# Side-chain replacements in a minibinder against a DUF4384 protein

A site rich in proline and glycine, with a few larger hydrophobic groups and scattered charges, offers few side chains for hydrogen bonding. Such a surface, formed by loops and a helix of a DUF4384 domain-containing protein from Pseudomonadota, was the target of a 71-residue minibinder.

Target sequence: MKHAPLALLLVVAGCAAAPPPKPAAAPPPPPPPPGLGRLIGQSAAGVTALLGAASLDRSEGPARQMQFIRPPCVLDVFLYPATSGAVVVRTAAARKPDGSRMDPGTCLGLIVPARPF

Starting binder: GSHEYGELEYKGKKYKAEYREEDGKPYLDLYEQSPANPSSWKKVATIEVNPAEEDFNEKAKEKFKKVIDNQ

Co-folded model of the target and the binder:
Amino acid sequence: MKHAPLALLLVVAGCAAAPPPKPAAAPPPPPPPPGLGRLIGQSAAGVTALLGAASLDRSEGPARQMQFIRPPCVLDVFLYPATSGAVVVRTAAARKPDGSRMDPGTCLGLIVPARPF
Amino acid sequence: GSHEYGELEYKGKKYKAEYREEDGKPYLDLYEQSPANPSSWKKVATIEVNPAEEDFNEKAKEKFKKVIDNQ
């Protein structure tokens, strides 16, 4: 005769608190615009090393504009403070000599010194 | 209009490349310098290009060398 007394054992399964979910990794930074990988993130000195002297170089507040007037196009390079405090290229814009818009990556490729080609 | 892009020396000859667009497409024209007359240039090739490519210069040189080597 096997009689177990009714012992209602409430096992509180302590869900050991799962460790908090790992914070999601920050999303990767967006890729540079097409053809601008050599410019984005550069200092003003890096831009000068790549393109030579700017035709116009001015600052207004925290922003800096370096403009390169060349026979095939005009390239405007815009620099802003990064979180590090370094002033770096954030964007560029280009136009043809007639004033129409041009892809800034195409303009960059044409005005980077190509000698020897 | 067209604009000088750069110069190439290959197999003892001098070339220059000129950039132009046609129907919104970018091209380089290659001119060979006459050995007898340094001011005389003859167009010997045209290639379609993409100047926005980071290796555009090297790709253009290699295409032109292939064209020169095949003629």
């Amino acid at each position: 005769m096997k009689h177990a007394p009714l012992a209602l054992l409430l096992v509180v399964a302590g869900c050991a608190a799962a460790p908090p979910p790992k914070p999601a990794a920050a999303p990767p930074p967006p890729p540079p615009p097409p053809g601008l990988g050599r410019l984005i993130g550069q200092s003003a000195a890096g831009v000068t090393a790549l393109l030579g002297a700017a035709s116009l170089d001015r600052s207004e507040g925290p922003a800096r504009q370096m403009q390169f007037i060349r026979p095939p196009c005009v390239l405007d390079v815009f620099l802003y403070p990064a979180t590090s405090g370094a002033v770096v290229v954030r964007t560029a814009a280009a136009r043809k000599p007639d004033g129409s818009r041009m892809d800034p990556g195409t303009c960059l490729g044409l005005i980077v010194p190509a000698r020897p080609f | 209009g067209s604009h000088e892009y750069g110069e190439l020396e290959y197999k003892g000859k001098k070339y220059k490349a000129e950039y132009r667009e046609e129907d919104g497409k970018p091209y380089l024209d290659l001119y060979e310098q006459s050995p007898a007359n340094p001011s005389s240039w003859k167009k010997v090739a045209t290639i379609e290009v993409n100047p926005a490519e980071e290796d555009f210069n090297e790709k253009a040189k290699e295409k032109f060398k292939k064209v020169i080597d095949n003629q």

All structures and outcomes were computed predictions, not laboratory measurements. Each trial altered the current lead, initially the starting binder.

## Trial 1: P26H and K61V

Binder P26, in strand 3, had no stable target contact, while helical K61 lay against target F117. The variant's predicted grip was tighter, and it became the current lead. H26 grazed target T106, and V61 still met F117. Valine may suit an aromatic neighbour better than charged lysine does, although neither replacement was tested alone.

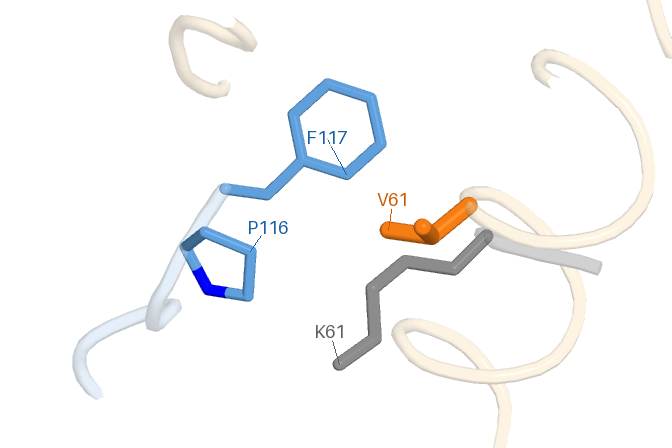
K61V beside target P116 and F117, with the old side chain gray, the new one orange and target residues blue. These views use one predicted model apiece and draw its polar contacts as dashes; a bond that most other predictions lack is treated as absent in the text.

## Trial 2: Y19I and H26T

Binder Y19, in strand 2, rested on target L110, and H26 grazed target T106. The predicted consequence for complex formation was a large loss. The variant could not be placed reliably, leaving its contacts unknown. Losing tyrosine's broad ring may have contributed.

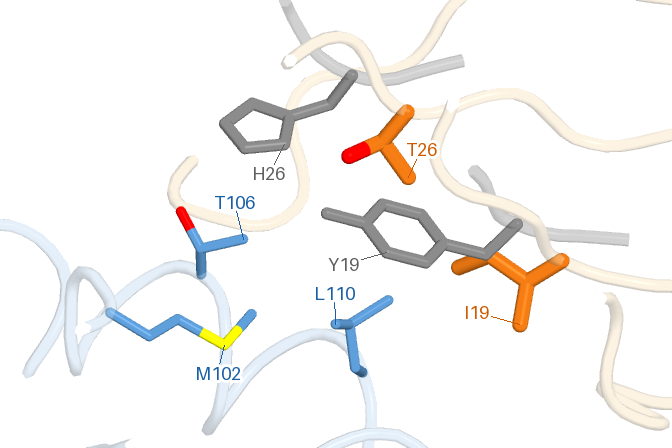
Y19I and H26T with target M102, T106 and L110.

## Trial 3: H26S and V61W

In the current lead, H26 skimmed target T106 and V61 met target F117. The computed call was far worse. S26 made no lasting contact, and W61 reached target A114 in a shifted pose. Hydrogen bonds formed to the target backbone, but binder Y5 and A17 lost F117, suggesting that tryptophan was too bulky for the original arrangement.

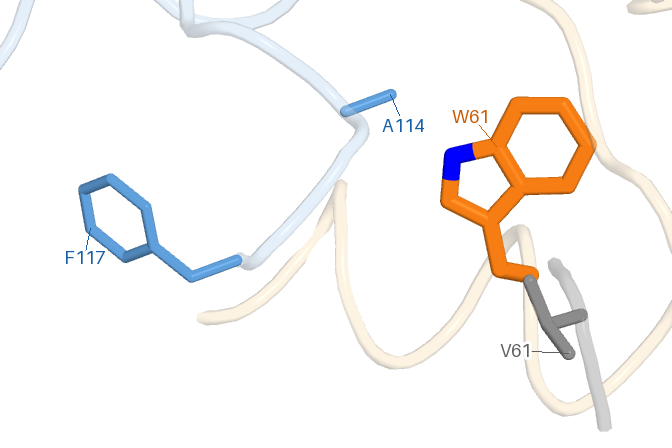
V61W with target A114 and F117.

## Trial 4: E7D, Y19I and A60L

Binder E7, in strand 1, brushed target P116 and F117; Y19 met target L110, and helical A60 grazed F117. The model predicted a much weaker interface. D7 still brushed F117 and I19 retained L110, but L60 had no stable partner. Binder Y5 lost L110 and F117, and A17 lost F117. New hydrogen bonds elsewhere apparently could not compensate for this nonpolar packing.

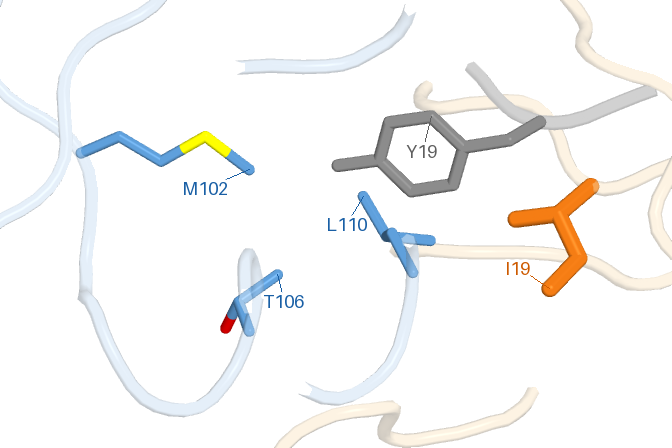
Y19I with target M102, T106 and L110.

## Trial 5: F56T and V61Y

On the binder helix, F56 covered target G109 and L110, while V61 adjoined target F117. The predicted grip was far looser, and no dependable pose emerged. Glycine lets a flat ring approach the backbone closely, a fit that threonine might not reproduce; tyrosine may also have crowded F117.

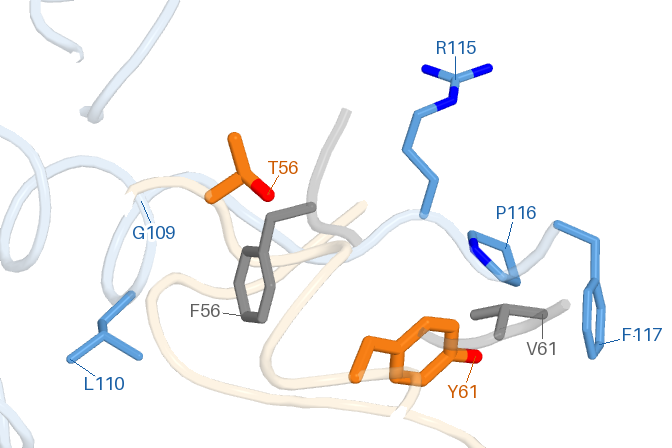
F56T and V61Y with target G109, L110 and R115 to F117.

## Trial 6: W41Y, N57A and K59E

Binder W41, in strand 4, and helical K59 had no persistent contacts; N57 lightly touched target A114, R115 and F117. The modelled consequence for binding was a gain, and all three replacements joined the current lead. A57 settled against target P116 and F117, binder E58 gained P116, and A60 pressed on F117, although L8 lost it. The small alanine plausibly let the helix approach more closely, but its contribution was not isolated.

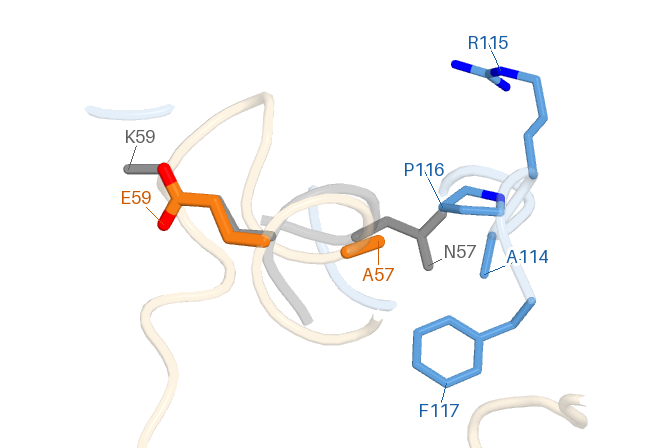
N57A and K59E with target A114 to F117.

## Trial 7: Y27F and K63Y

Neither binder Y27, in strand 3, nor helical K63 contacted the target consistently. The computed call was about the same, so neither replacement was kept. Both new side chains also stayed out of the interface, which probably explained the tolerance, although binder A60 lost target F117.

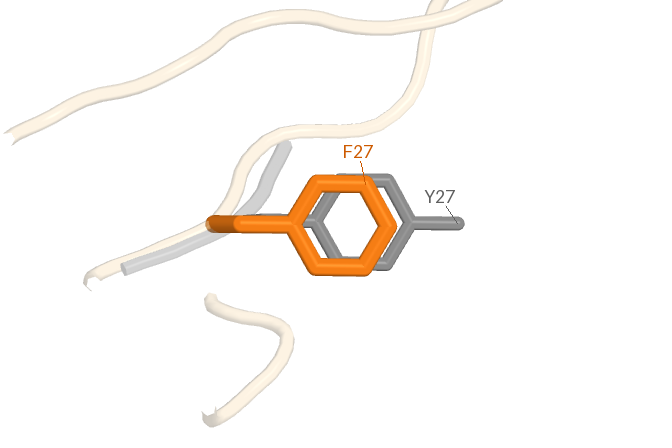
Y27F, with no target residue near enough to draw.

## Trial 8: A52R, E54H and E58P

Binder loop residues A52 and E54 touched target G105 and R38, respectively, and helical E58 met target P116. The model predicted a weaker interface. R52 spread across target P34, G35, G105 and T106, H54 hydrogen-bonded to R38, and P58 retained P116. These contacts did not explain the decline, though proline may have disturbed the helix.

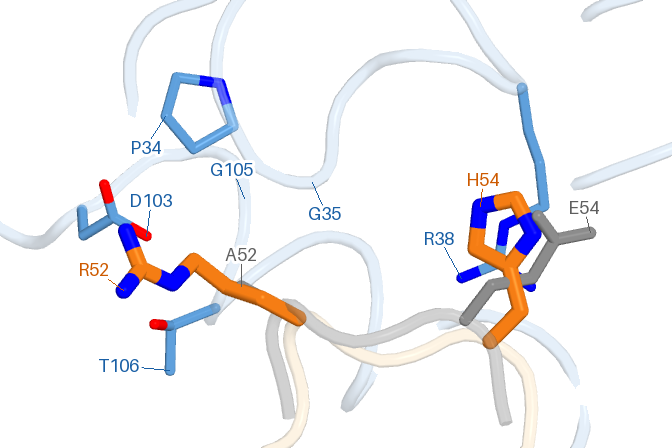
A52R and E54H with target P34, G35, R38, G105 and T106.

## Trial 9: A57T, V61I and F64L

Binder A57 and V61 both met target P116 and F117, and F64, further along the helix, also met F117. The predicted grip was much looser. T57 only grazed target A114, I61 kept only P116, and L64 disengaged. Binder Y5 and A17 also lost F117, although L8 regained it. Even these modest changes of shape seemed to disrupt the pocket around that ring.

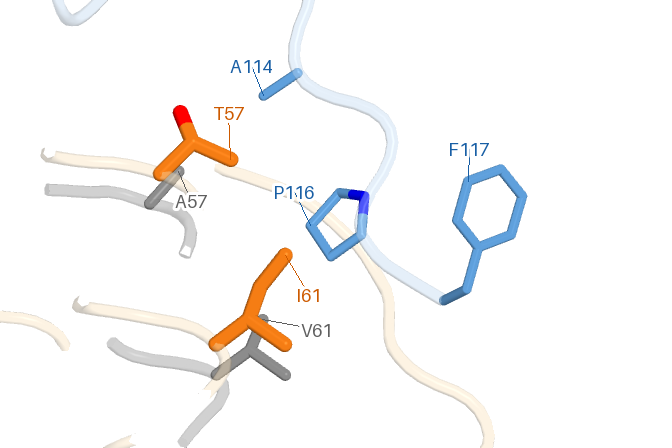
V61I and A57T with target A114, P116 and F117.

## Trial 10: F56I and A57Q

Binder F56 lay over target G109, and A57 against target P116 and F117. The expected consequence for binding was a large loss, with no trustworthy placement of the binder. Branched isoleucine may have been a poor substitute for a flat ring, or glutamine too large for alanine's space.

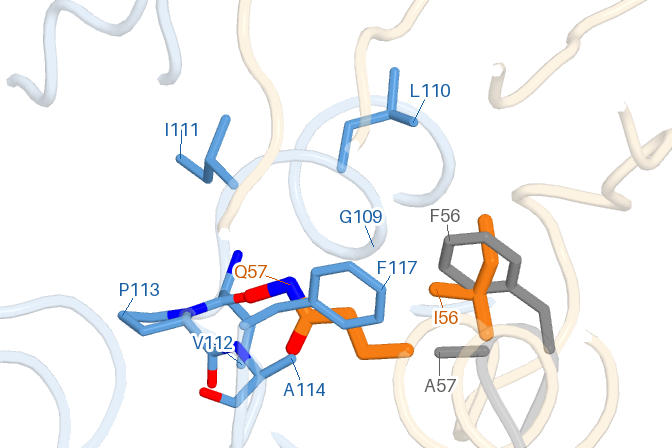
A57Q and F56I with target G109 to A114 and F117.

## Trial 11: H3I, Y5F and P51V

In binder strand 1, H3 touched target P72 and Y5 bridged target L110 and F117; loop residue P51 met target T106 and L110. The computed call was far worse. All these contacts survived, and V51 added target G109, so the contacts offered no explanation. The tyrosine hydroxyl, histidine's polarity or proline's rigidity could have mattered.

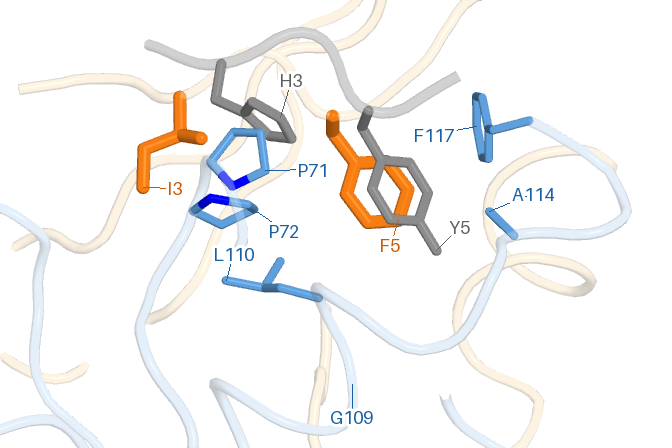
Y5F and H3I with target P71, P72, L110 and F117.

## Trial 12: E54D and V61R

Binder E54 rested against target R38, and V61 against target P116 and F117. The model predicted a greatly weakened interface. D54 formed a salt bridge with R38, R61 kept F117, and binder E7 gained a backbone hydrogen bond to F117. However, binder A57 lost P116 and F117, and E58 lost P116. The long, charged arginine may have unseated this part of the helix.

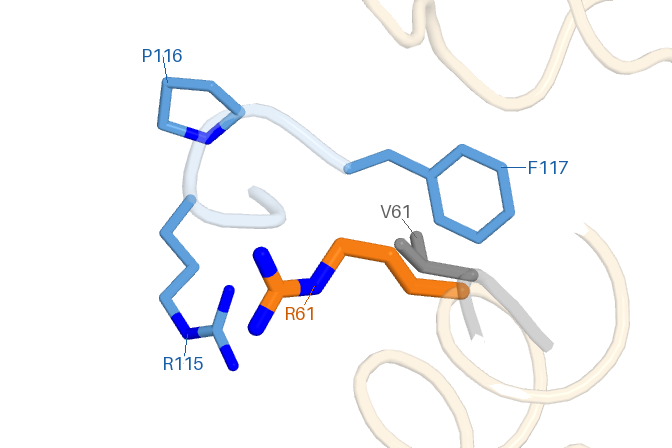
V61R with target R115, P116 and F117.

## Trial 13: Y5F, Y19W and V61W

Binder Y5 contacted target L110 and F117, Y19 shared L110, and V61 met target P116 and F117. The predicted grip was far looser. The pose moved, with W19 touching target P72 and L110 while F5 and W61 lacked stable partners. Binder A17 and A57 also lost F117. The two large indole rings may have prevented close seating.

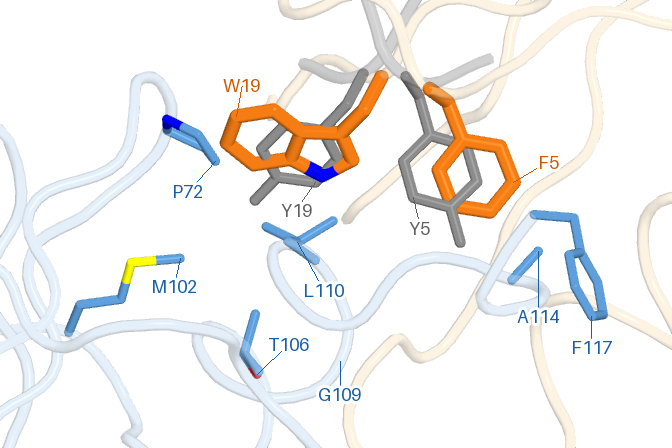
Y5F and Y19W with target residues including P72, L110 and F117.

## Trial 14: E21G, H26L and A57L

Binder E21, in strand 2, formed a salt bridge with target K96; H26 skimmed target T106, and A57 met target P116 and F117. Predicted complex formation suffered a large loss, and the pose was uncertain. Glycine removed the charge and may have loosened the strand, while L57 may have been too large.

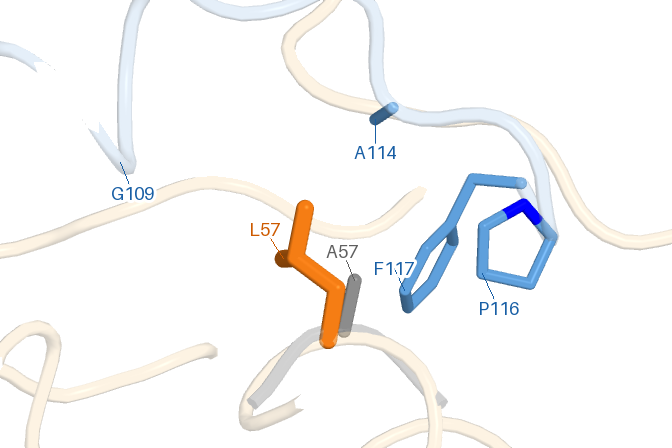
A57L, overlaid on the earlier design's pose, with target G109, A114, P116 and F117.

## Trial 15: A57F and F64T

Binder A57 and F64 shared target F117, with A57 also touching target P116. The computed call was much worse. F57 reached target A114, R115 and F117, and T64 retained F117, but binder E58 and V61 lost P116, and A17 lost F117. Moving aromatic bulk along the helix probably distorted the fit.

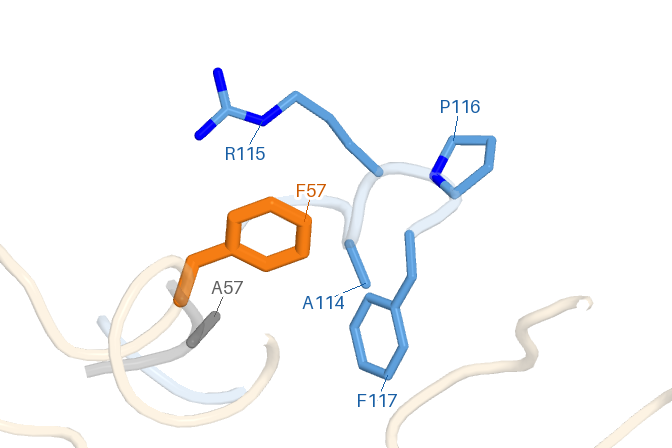
A57F with target A114 to F117.

## Trial 16: Y5F, P51V and A52D

Binder Y5 spanned target L110 and F117, P51 met target T106 and L110, and A52 adjoined target G105. The model predicted a far weaker interface and settled on no reliable arrangement. Aspartate may have been costly to bury against the target helix, but Y5F and P51V had also fared poorly without it in trial 11.

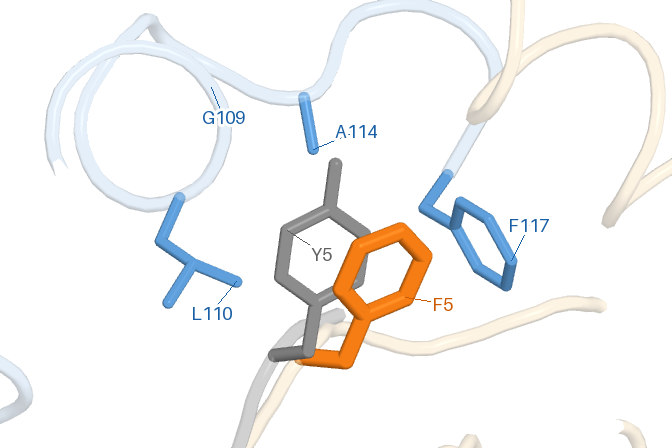
Y5F, overlaid on the earlier design's pose, with target G109, L110, A114 and F117.

## The design carrying P26H, W41Y, N57A, K59E and K61V

The best design came from trial 6 and included the replacements from trial 1. Its interface was confidently modelled, and its predicted binding was far better than that of the starting binder.

Final sequence: GSHEYGELEYKGKKYKAEYREEDGKHYLDLYEQSPANPSSYKKVATIEVNPAEEDFAEEAVEKFKKVIDNQ

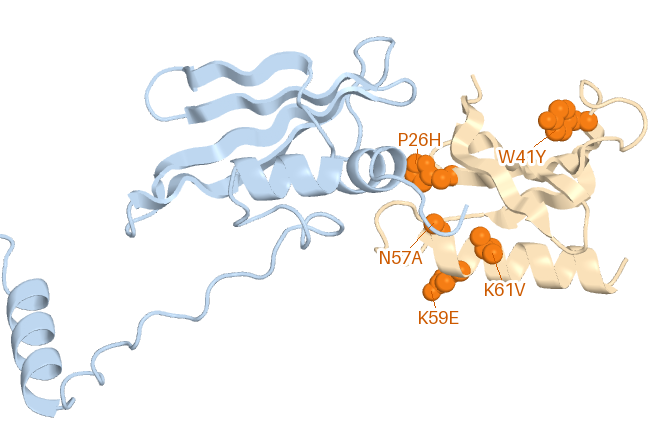
The final complex, with the target pale blue, the binder pale orange and side chains that differ from the start as orange spheres.

## What the target wants from a binder

The predictions favored a closely fitted, largely nonpolar pocket around the target's terminal F117, lined by binder Y5, A17, L28, A57, A60, V61 and F64. The preferred combination had alanine at 57, compact valine at 61 and an aromatic ring at 64, with A57, E58 and V61 also holding target P116.

Along the target helix, the predictions favored keeping binder tyrosines 5 and 19 against L110, phenylalanine 56 over G109, and the compact P51 and A52 beside T106 and G105. Binder H3 met target P72, while the acidic E21 and E54 faced target K96 and R38.

Designs fared poorly when they included larger side chains at binder positions 57, 60 or 61, lost the rings at 19, 56 or 64, or carried Y5F. Because replacements always came in groups, these individual preferences remained inferences. Added hydrogen bonds or a salt bridge did not rescue predicted binding when packing around target P116 and F117 was disrupted.